User: I want to understand the surface that a 63-residue minibinder covers on its target, an Activator of Hsp90 ATPase homologue 1/2-like C-terminal domain-containing protein from Xanthomonadales. Here are the two chains.
Target: MARTTLQADLAERQVILTRDFQAPRELVFQAFTDAGALARWWGPHGFNTEIVENQVQAGGRYHFVMRDGEGNAYPVRGQYVEVTPPGRLVMTDDCSCMPPEWLREHAADEMARGEAIVNTSVTTFEDLGDGRTRMRMEITCPNNRLRDGLVKAGMNEGWGESFEKLDAALRTP
Starting binder: DERRERAREVIADLVRAYFRHRGIEPSEEEIERKVERILSKLSGPALASPPVLSYVYYNFLLN

Predicted complex (target, then binder):
């Protein structure tokens, strides 16, 4: 079954995002790691994204800045944990720059224990044959409350729009 | 539209958390007015993005 729109499912501390792309998984994987490609598709519709840092290797850091048409900047930071072309990519997303009061309400126990507030994504790329790929991104949050807060704030919609941009970019290499 | 209504709720929750941690409990009418002012300053793309919470916090609440 072709998945031409984002499917989002919930599991314990997780959001699982699935979408098919009409491109070989090598090309899709490259689009997830290449700075030029990321600048084209990362971020919801209406954002232009600057790639400040993109060290694509285990332990490497990334730092992207999404900019809207008003010039406002929305940074996203984290690390690559595993880079296994063409099938698997593991990254963190650092939530520590979220408002402290919001974090206290969504990650109180983790903050009290001094834990880093990060989400971990495991993205896999399954070869469906005929130049098609199934992307599956499993996002694990520190707890269910934080997972729910991010979903409420539009995380799934943001990824959905970004993947629409990726789909378009893959059609016009 | 549903995206704007979700954003309204999310921003209101942040505004309440901001004041709650300062020992202040504004009326629902005061919260609503502040939230609508904030929404009027946000772009449509921002309404579908969790980083908008950091933007709202640093530009409308700490200020």
């Amino acid at each position: 079954m072709a998945r031409t729109t984002l499917q989002a499912d919930l599991a314990e501390r997780q959001v699982i995002l699935t979408r098919d792309f009409q491109a070989p998984r090598e090309l899709v994987f490259q689009a997830f790691t290449d700075a030029g490609a990321l600048a084209r598709w990362w971020g919801p519709h209406g954002f232009n994204t600057e790639i400040v840092e993109n060290q694509v290797q285990a332990g490497g850091r990334y730092h992207f800045v999404m900019r809207d048409g008003e010039g406002n900047a929305y940074p996203v930071r984290g690390q690559y944990v595993e880079v296994t072309p063409p099938g698997r990519l593991v990254m963190t997303d650092d939530c520590s720059c979220m408002p402290p009061e919001w974090l206290r309400e969504h990650a109180a126990d983790e903050m009290a224990r001094g834990e880093a507030i990060v989400n971990t994504s495991v993205t896999t790329f399954e070869d469906l044959g005929d130049g098609r790929t199934r992307m599956r991104m499993e996002i694990t949050c520190p707890n269910n409350r934080l997972r729910d807060g991010l979903v409420k704030a539009g995380m799934n919609e943001g990824w959905g729009e970004s993947f629409e941009k990726l789909d378009a970019a893959l059609r016009t290499p | 539209d549903e995206r704007r209504e979700r954003a309204r709720e999310v921003i209101a929750d942040l505004v309440r958390a901001y004041f709650r941690h300062r020992g202040i409990e504004p009326s629902e009418e005061e919260i609503e007015r502040k939230v609508e002012r904030i929404l009027s300053k946000l772009s449509g793309p921002a309404l579908a993005s969790p980083p908008v919470l950091s933007y709202v916090y640093y530009n409308f609440l700490l200020n």
What does that surface offer?

Expert: It has three parts. One is charged: the target's Glu101, Arg104, Glu105, Lys152, Glu157 and Glu161, which face the binder's first helix. That helix answers with Arg3, Arg6, Glu9, Asp13, Arg20 and Arg22, each in a salt bridge. The second is a less polar patch around the target's Tyr74, Cys97, Met98, Pro99 and Trp102, met by the binder's last helix through Pro51, Leu53, Ser54 and Tyr57. The third is a loop, His45 to Phe47, under the binder's Pro45. The structures are computed, and so are the outcomes: each verdict comes from how a structure prediction model rates a variant's interface, not from a measurement. Replacements are made on the best design so far, and are carried forward only if predicted to bind better.

User: If the binder carried Arg6→Lys, Tyr55→Arg and Tyr57→Glu, would its binding to the target get stronger?

Expert: No, it is predicted to weaken greatly. In the starting design, Arg6 pairs with the target's Glu157, Tyr55 hydrogen-bonds to Asn72 and packs against Tyr74, and Tyr57 lies on Pro99 and Pro100 with a hydrogen bond to Glu101. The model finds no reliable placement for the variant, so its new contacts can't be read. A likely contributor is Glu57, which would bring a negative charge towards the target's Glu101. The starting design remains the best.

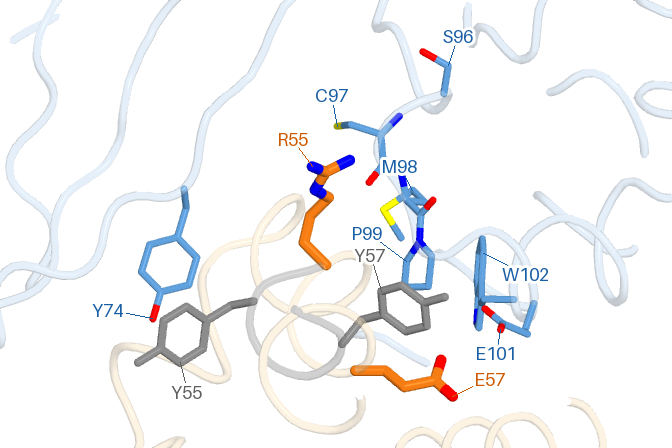
Tyr55→Arg and Tyr57→Glu laid onto the earlier design's pose, with old side chains gray, new ones orange, and target residues including Tyr74, Pro99 and Glu101 blue. In every panel, a dashed line is a polar contact in that particular model; the text goes by what most predictions agree on, which may be fewer bonds.

User: I need a binder at least as good as the best design so far. Does the variant with Ser43→Pro, Tyr57→Phe and Phe60→Tyr clear that bar?

Expert: No, it is predicted to fall far short. Ser43 has only a marginal contact with the target's Asp68, and Phe60 has no steady one, so Tyr57 has the most to lose. Phenylalanine keeps the ring but can't make the hydrogen bond to the target's Glu101, which may matter here. The variant's pose is too uncertain to confirm that, and the three replacements aren't separated. None is kept.

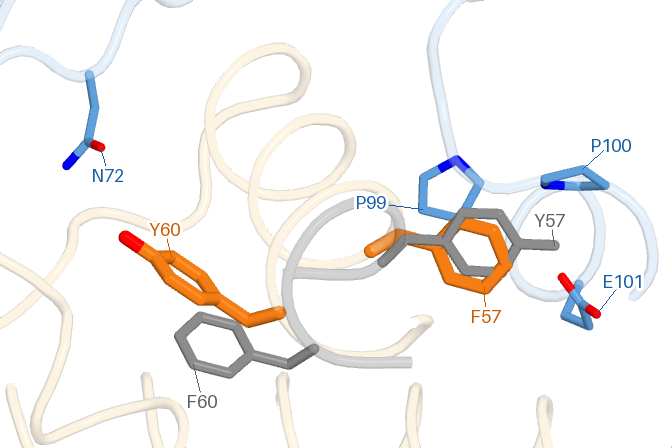
Tyr57→Phe and Phe60→Tyr beside the target's Asn72, Pro99, Pro100 and Glu101.

User: Are Arg3→Tyr, Asp13→Leu and Pro50→Asp together expected to increase the affinity of the binder for the target?

Expert: No; a large decrease is expected. Two salt bridges are at stake, Arg3 with the target's Glu161 and Asp13 with its Lys152, and neither tyrosine nor leucine carries a charge to replace them. Pro50, at the start of the last helix, packs on the target's Ala153, Gly154 and Met155, a mostly nonpolar spot for an aspartate. The computed complex is again unreliable, so the damage can't be divided among the three. The starting design still leads.

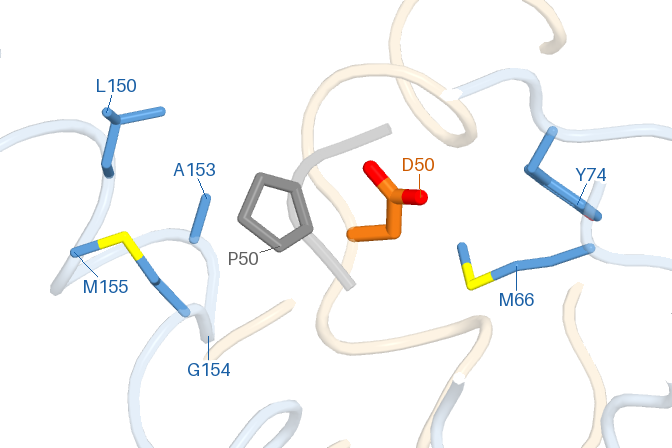
Pro50→Asp laid onto the earlier design's pose, near the target's Leu150, Ala153, Gly154 and Met155.

User: With respect to the target, is the variant with Arg20→Lys and Tyr57→Arg predicted to be an improvement on the best design so far?

Expert: No, it is predicted to be a step backward. Lys20 keeps the salt bridge to the target's Glu105. Arg57 still packs along Cys97 to Pro100 but no longer touches Glu101, where Tyr57 had a hydrogen bond. Elsewhere, Glu9 loses its salt bridge to the target's Lys152. The loss of polar contacts is a plausible reason, though the pair was tested together. Both replacements are dropped.

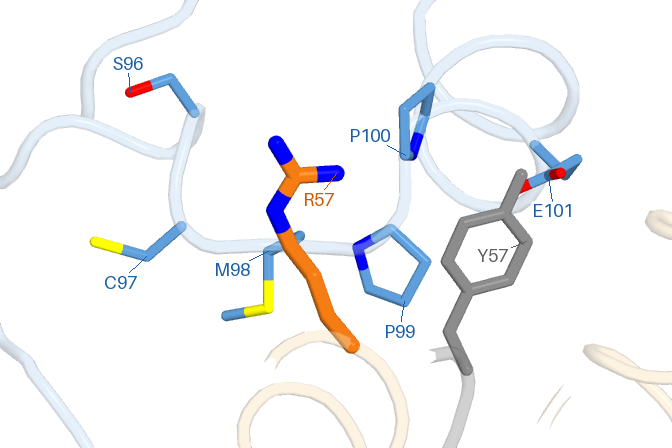
Tyr57→Arg over the target's Cys97, Met98, Pro99, Pro100 and Glu101.

User: Is the combination of Val10→Ala, Ala17→Val and Tyr58→Phe something I'd regret ordering, binding-wise?

Expert: Probably; binding is predicted to get worse. Val10 packs on the target's Lys152 and Ala153, and the smaller alanine keeps only Ala153. Val17 still touches Glu101 and Glu105, as Ala17 did, while residue 58 has little contact either way. The Glu9 salt bridge to Lys152 is missing here too. Lost contact around Lys152 is the likeliest reason, but no single replacement can be blamed. The best design is unchanged.

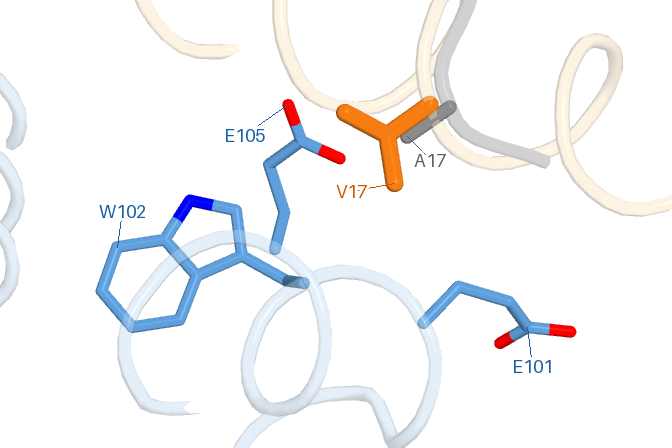
Ala17→Val facing the target's Glu101, Trp102 and Glu105.

User: If the binder carried Ala17→His, Pro45→Trp and Tyr58→Leu, would its binding get stronger?

Expert: No, the prediction is that it would weaken greatly. Ala17 sits on the first helix against the target's Glu101 and Glu105, and Pro45 rests on the loop at His45, Gly46 and Phe47. Both replacements are much bulkier, and the space may not accommodate them. That is only an inference, because the model gives no dependable pose. Nothing is carried forward.

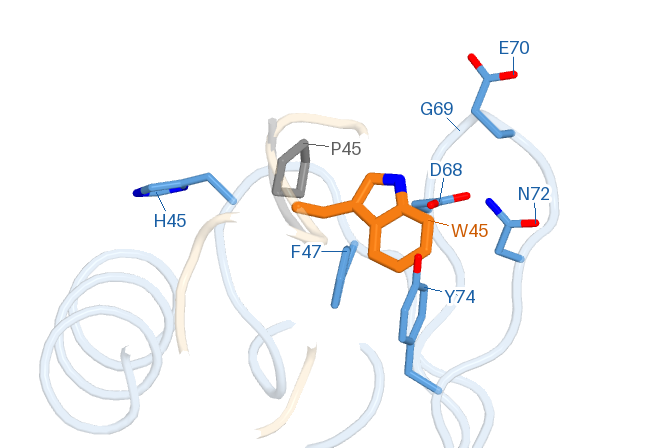
Pro45→Trp laid onto the earlier design's pose, by the target's His45, Phe47 and Tyr74.

User: I still need something at least as good as the best design so far. Does the variant with Glu9→Thr and Tyr57→Val clear that bar?

Expert: No, it is predicted to fall well short. Glu9 packs on the target's Lys152 and forms a salt bridge with it; threonine has no charge to do the same. Valine at 57 has neither the ring that covers Pro99 and Pro100 nor a group to hydrogen-bond with Glu101. Losing both anchors could explain the result, although the variant's own contacts can't be trusted. The starting design stays in front.

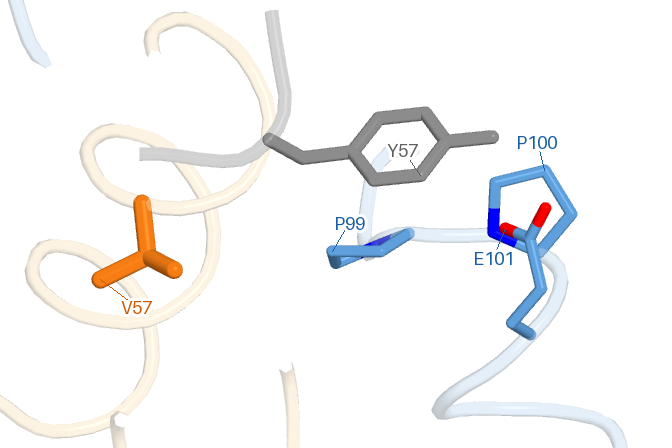
Tyr57→Val laid onto the earlier design's pose, at the target's Pro99, Pro100 and Glu101.

User: Are Arg6→Ala and Glu9→Lys expected to increase the affinity?

Expert: No; a decrease is expected. Arg6 loses its salt bridge to the target's Glu157, and Glu9 loses its own to Lys152. Neither new side chain has a steady contact. Lysine at 9 probably suffers from facing a target residue of the same charge. Both original residues stay.

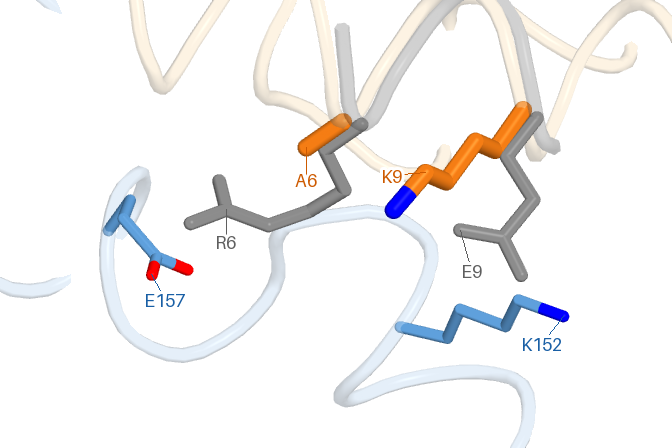
Arg6→Ala and Glu9→Lys next to the target's Lys152 and Glu157.

User: Is the variant with Leu53→Ala and Ser54→Gly predicted to be an improvement on the best design so far?

Expert: No, it is predicted to be a long step backward. Leu53 fills a nonpolar site formed by the target's Met98, Pro99 and Trp102, and Ser54 hydrogen-bonds to the backbone of Cys97. Alanine is much smaller and glycine has no side chain, so lost contact is the natural inference. With no trustworthy pose, their shares stay unknown. The best design is still the starting one.

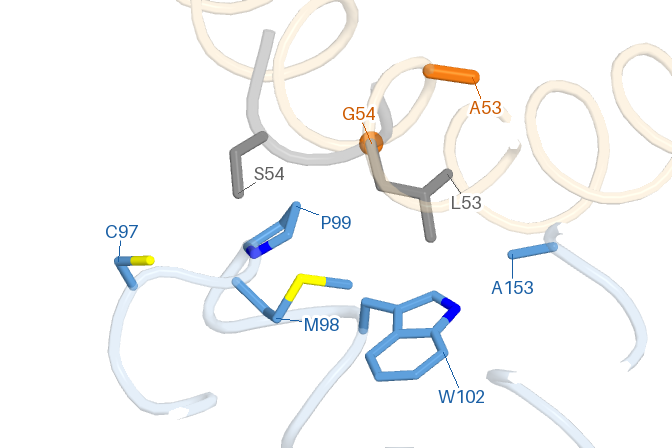
Leu53→Ala and Ser54→Gly laid onto the earlier design's pose, around the target's Cys97, Met98, Pro99 and Trp102.

User: Are His21→Tyr and Pro51→Tyr a pair I'd regret ordering, binding-wise?

Expert: No, binding is predicted to improve. His21 packs on the target's Glu101 and Arg104; Tyr21 keeps both and adds Glu105, with a hydrogen bond. Pro51 touches only Tyr74, whereas Tyr51 also reaches Met66 and Val76. The larger aromatic side chains probably help by covering more of the target, though the two aren't tested apart. Both are carried forward, so the best design so far now has Tyr21 and Tyr51.

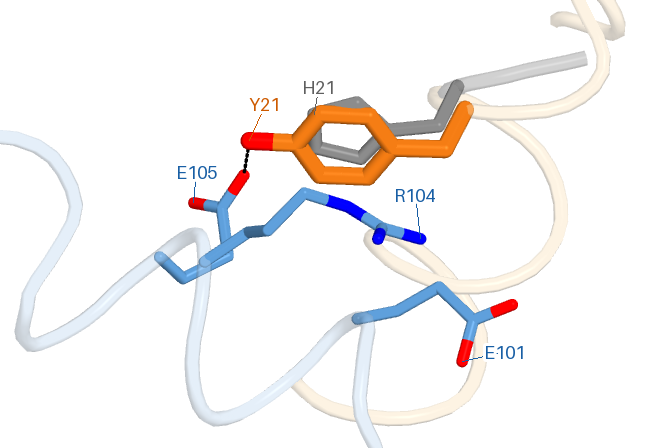
His21→Tyr at the target's Glu101, Arg104 and Glu105.

User: On that new background, if the binder carried Arg22→Lys and Ser54→Glu, would its binding get stronger?

Expert: No, it is predicted to weaken greatly. Arg22 pairs with the target's Glu101, and lysine keeps the positive charge. Ser54 faces Cys97, close to Met98 and Pro99, where a charged glutamate is probably a poor fit. The pose is unreliable, so this remains a suspicion. Neither replacement is kept.

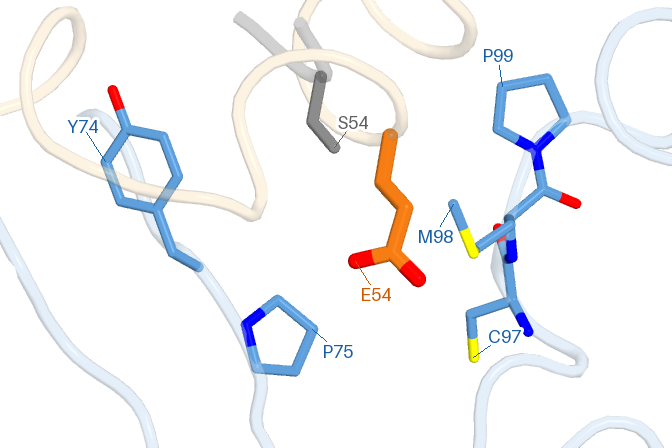
Ser54→Glu near the target's Tyr74, Cys97, Met98 and Pro99.

User: Does the variant with Ser54→Leu and Asn59→Lys at least equal the best design so far?

Expert: Yes, and it is predicted to surpass it. Leu54 gives up serine's hydrogen bond to the backbone of Cys97, but packs on the target's Tyr74, Cys97, Met98 and Pro99. Lys59 forms a salt bridge with Glu70, where Asn59 had only a slight contact with Asn72. Nonpolar packing and opposite charges both suit their surroundings, and the gain can't be assigned to either alone. Leu54 and Lys59 join the best design.

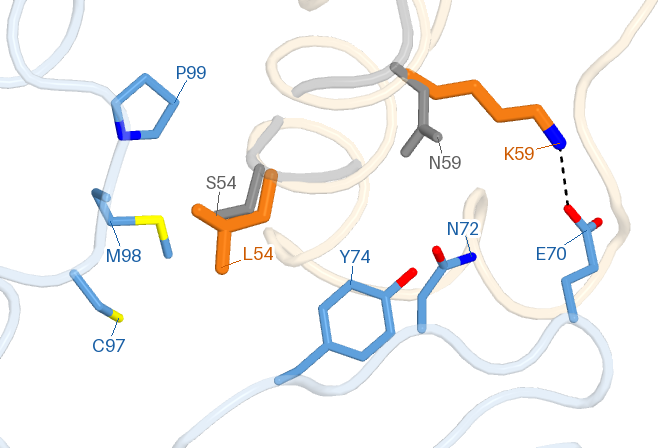
Ser54→Leu and Asn59→Lys among the target's Glu70, Asn72, Tyr74, Met98 and Pro99.

User: Are Tyr21→His and Ser49→Tyr expected to increase the affinity?

Expert: No; a large decrease is expected. His21 keeps the contacts with the target's Glu101, Arg104 and Glu105, including the hydrogen bond to Glu105. Tyr49 packs on Pro44 and Gly158, but the neighbouring Ala48 loses its backbone-to-backbone hydrogen bond with Gly158, and Pro50 loses Leu150. The bulk of Tyr49 may disturb this stretch, yet the contacts don't fully explain so large a drop. Tyr21 and Ser49 remain.

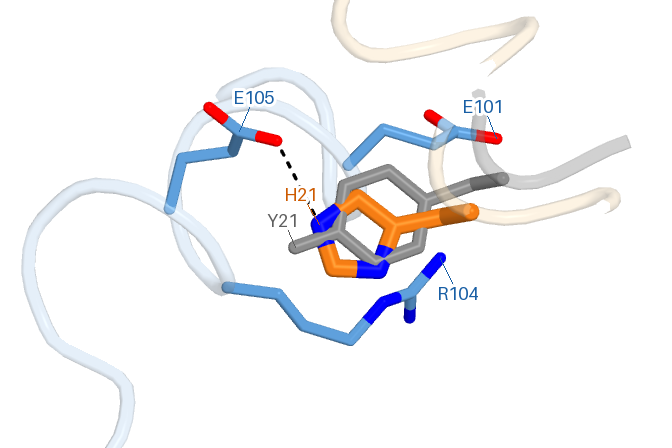
Tyr21→His at the target's Glu101, Arg104 and Glu105.

User: Is the variant with Tyr21→Asp and Leu54→Asn predicted to be an improvement?

Expert: No, it is predicted to be a step backward. Asp21 gains a salt bridge with the target's Arg104, but sits close to the like-charged Glu101 and loses Glu105. Asn54 hydrogen-bonds to the backbone of Cys97, yet gives up leucine's packing on Tyr74, Met98 and Pro99. That lost nonpolar contact is a reasonable explanation, though not an isolated one. The best design keeps Tyr21 and Leu54.

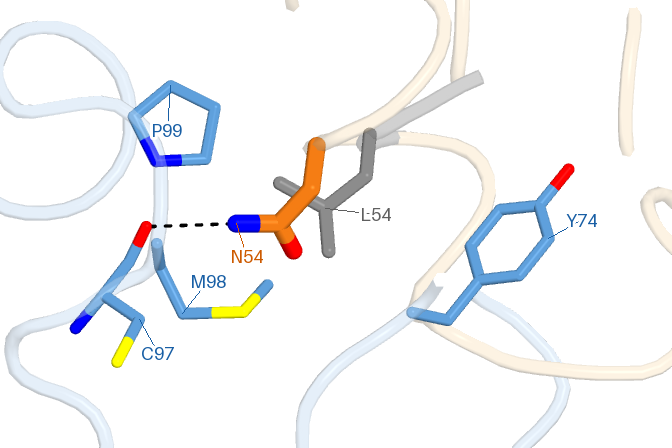
Leu54→Asn by the target's Tyr74, Cys97, Met98 and Pro99.

User: Would I regret ordering Glu25→Lys, Ser43→Pro and Ala46→Leu, binding-wise?

Expert: No, binding is predicted to improve. Leu46, previously an alanine without steady contact, now packs on the target's Phe47 and Tyr74. Pro43 packs on Glu70, and residue 25 touches nothing before or after. Tyr51 also gains a hydrogen bond to the backbone of Pro75, while Tyr55 loses its contacts with Glu70. Leu46's new nonpolar contact is the likeliest help, but the three come as a set. All three are carried forward.

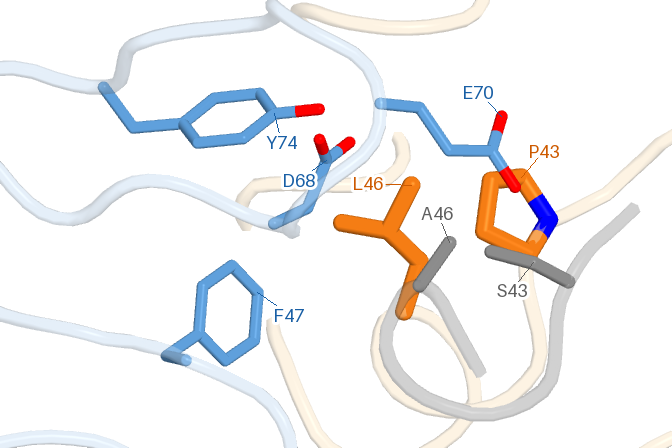
Ser43→Pro and Ala46→Leu near the target's Phe47, Asp68, Glu70 and Tyr74.

User: If the binder now carried Tyr21→Gln and Tyr57→Ile, would its binding get stronger?

Expert: No, it is predicted to weaken greatly. Gln21 still hydrogen-bonds to the target's Arg104 and Glu105, and to the backbone of Glu101. Ile57, however, has no steady contact, whereas Tyr57 covers Pro99 and Pro100 and hydrogen-bonds to Glu101. The empty place at 57 is the clearer loss, though the pair isn't separated. Both tyrosines stay.

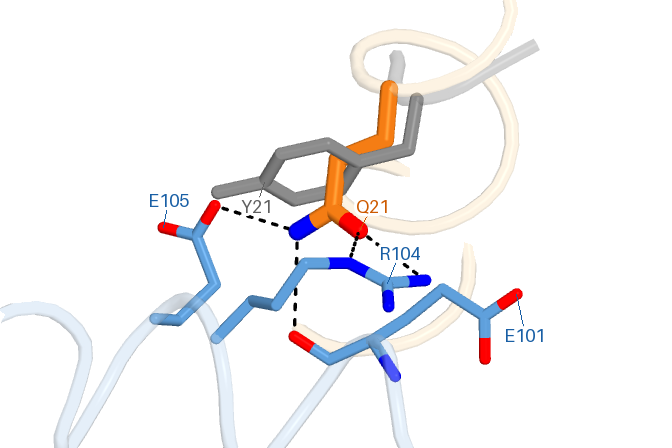
Tyr21→Gln at the target's Glu101, Arg104 and Glu105.

User: Does the variant with Tyr51→Phe and Tyr57→Arg do at least as well as the best design so far?

Expert: Yes, it is predicted to match it, with about equal binding. Phe51 keeps the packing on the target's Met66, Tyr74, Val76 and Met98 and loses only the hydrogen bond to the backbone of Pro75. Arg57 packs on Pro99 and Pro100 and forms a salt bridge with Glu101, which plausibly makes up for tyrosine's hydrogen bond. A tie brings no gain, so neither is carried forward.

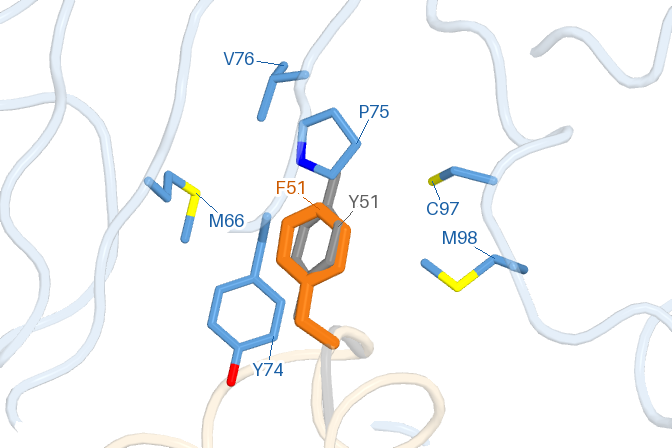
Tyr51→Phe among the target's Met66, Tyr74, Pro75, Val76 and Met98.

User: Which design is the overall best, and how does it compare with the start?

Expert: It is the one carrying His21→Tyr, Glu25→Lys, Ser43→Pro, Ala46→Leu, Pro51→Tyr, Ser54→Leu and Asn59→Lys. Its predicted binding is far better than the starting design's, and the model is confident of the interface. Lys59 is now modelled with a hydrogen bond to the target's Asn72 rather than the salt bridge to Glu70.
Final binder: DERRERAREVIADLVRAYFRYRGIKPSEEEIERKVERILSKLPGPLLASPYVLLYVYYKFLLN

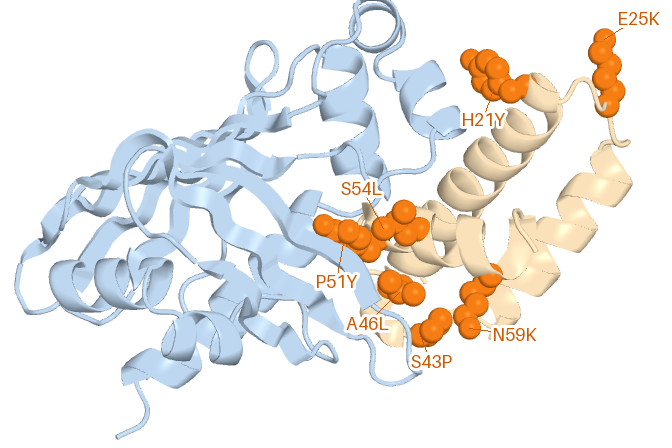
The whole final complex, with the target pale blue, the binder pale orange, and the side chains that differ from the start shown as orange spheres.

User: What does this target want from a binder?

Expert: The predictions favor a charged first helix and a largely nonpolar, aromatic last helix. On the first, keep Glu9 opposite the target's Lys152, since both threonine and lysine there came with losses, and keep Arg6 opposite Glu157. Position 17 seems to prefer a small residue, as valine and histidine both appeared in weaker variants. Tyrosine is the favored choice at 21, although its benefit was never isolated.

On the last helix, 51 wants a large aromatic side chain, 53 a leucine, and 54 a leucine rather than glycine, glutamate or asparagine. Position 57 should cover Pro99 and Pro100 while making a polar or charged contact with Glu101: tyrosine does, and arginine can. Glutamate, phenylalanine, valine and isoleucine there all accompanied large predicted losses. In the loop before that helix, leucine at 46 looks useful against Phe47 and Tyr74, while tryptophan at 45 and tyrosine at 49 look risky.

Avoid like charges facing each other, polar or shrunken side chains on the nonpolar patch, and extra bulk where the fit is close. Most replacements were tested in groups, so these remain leanings rather than rules.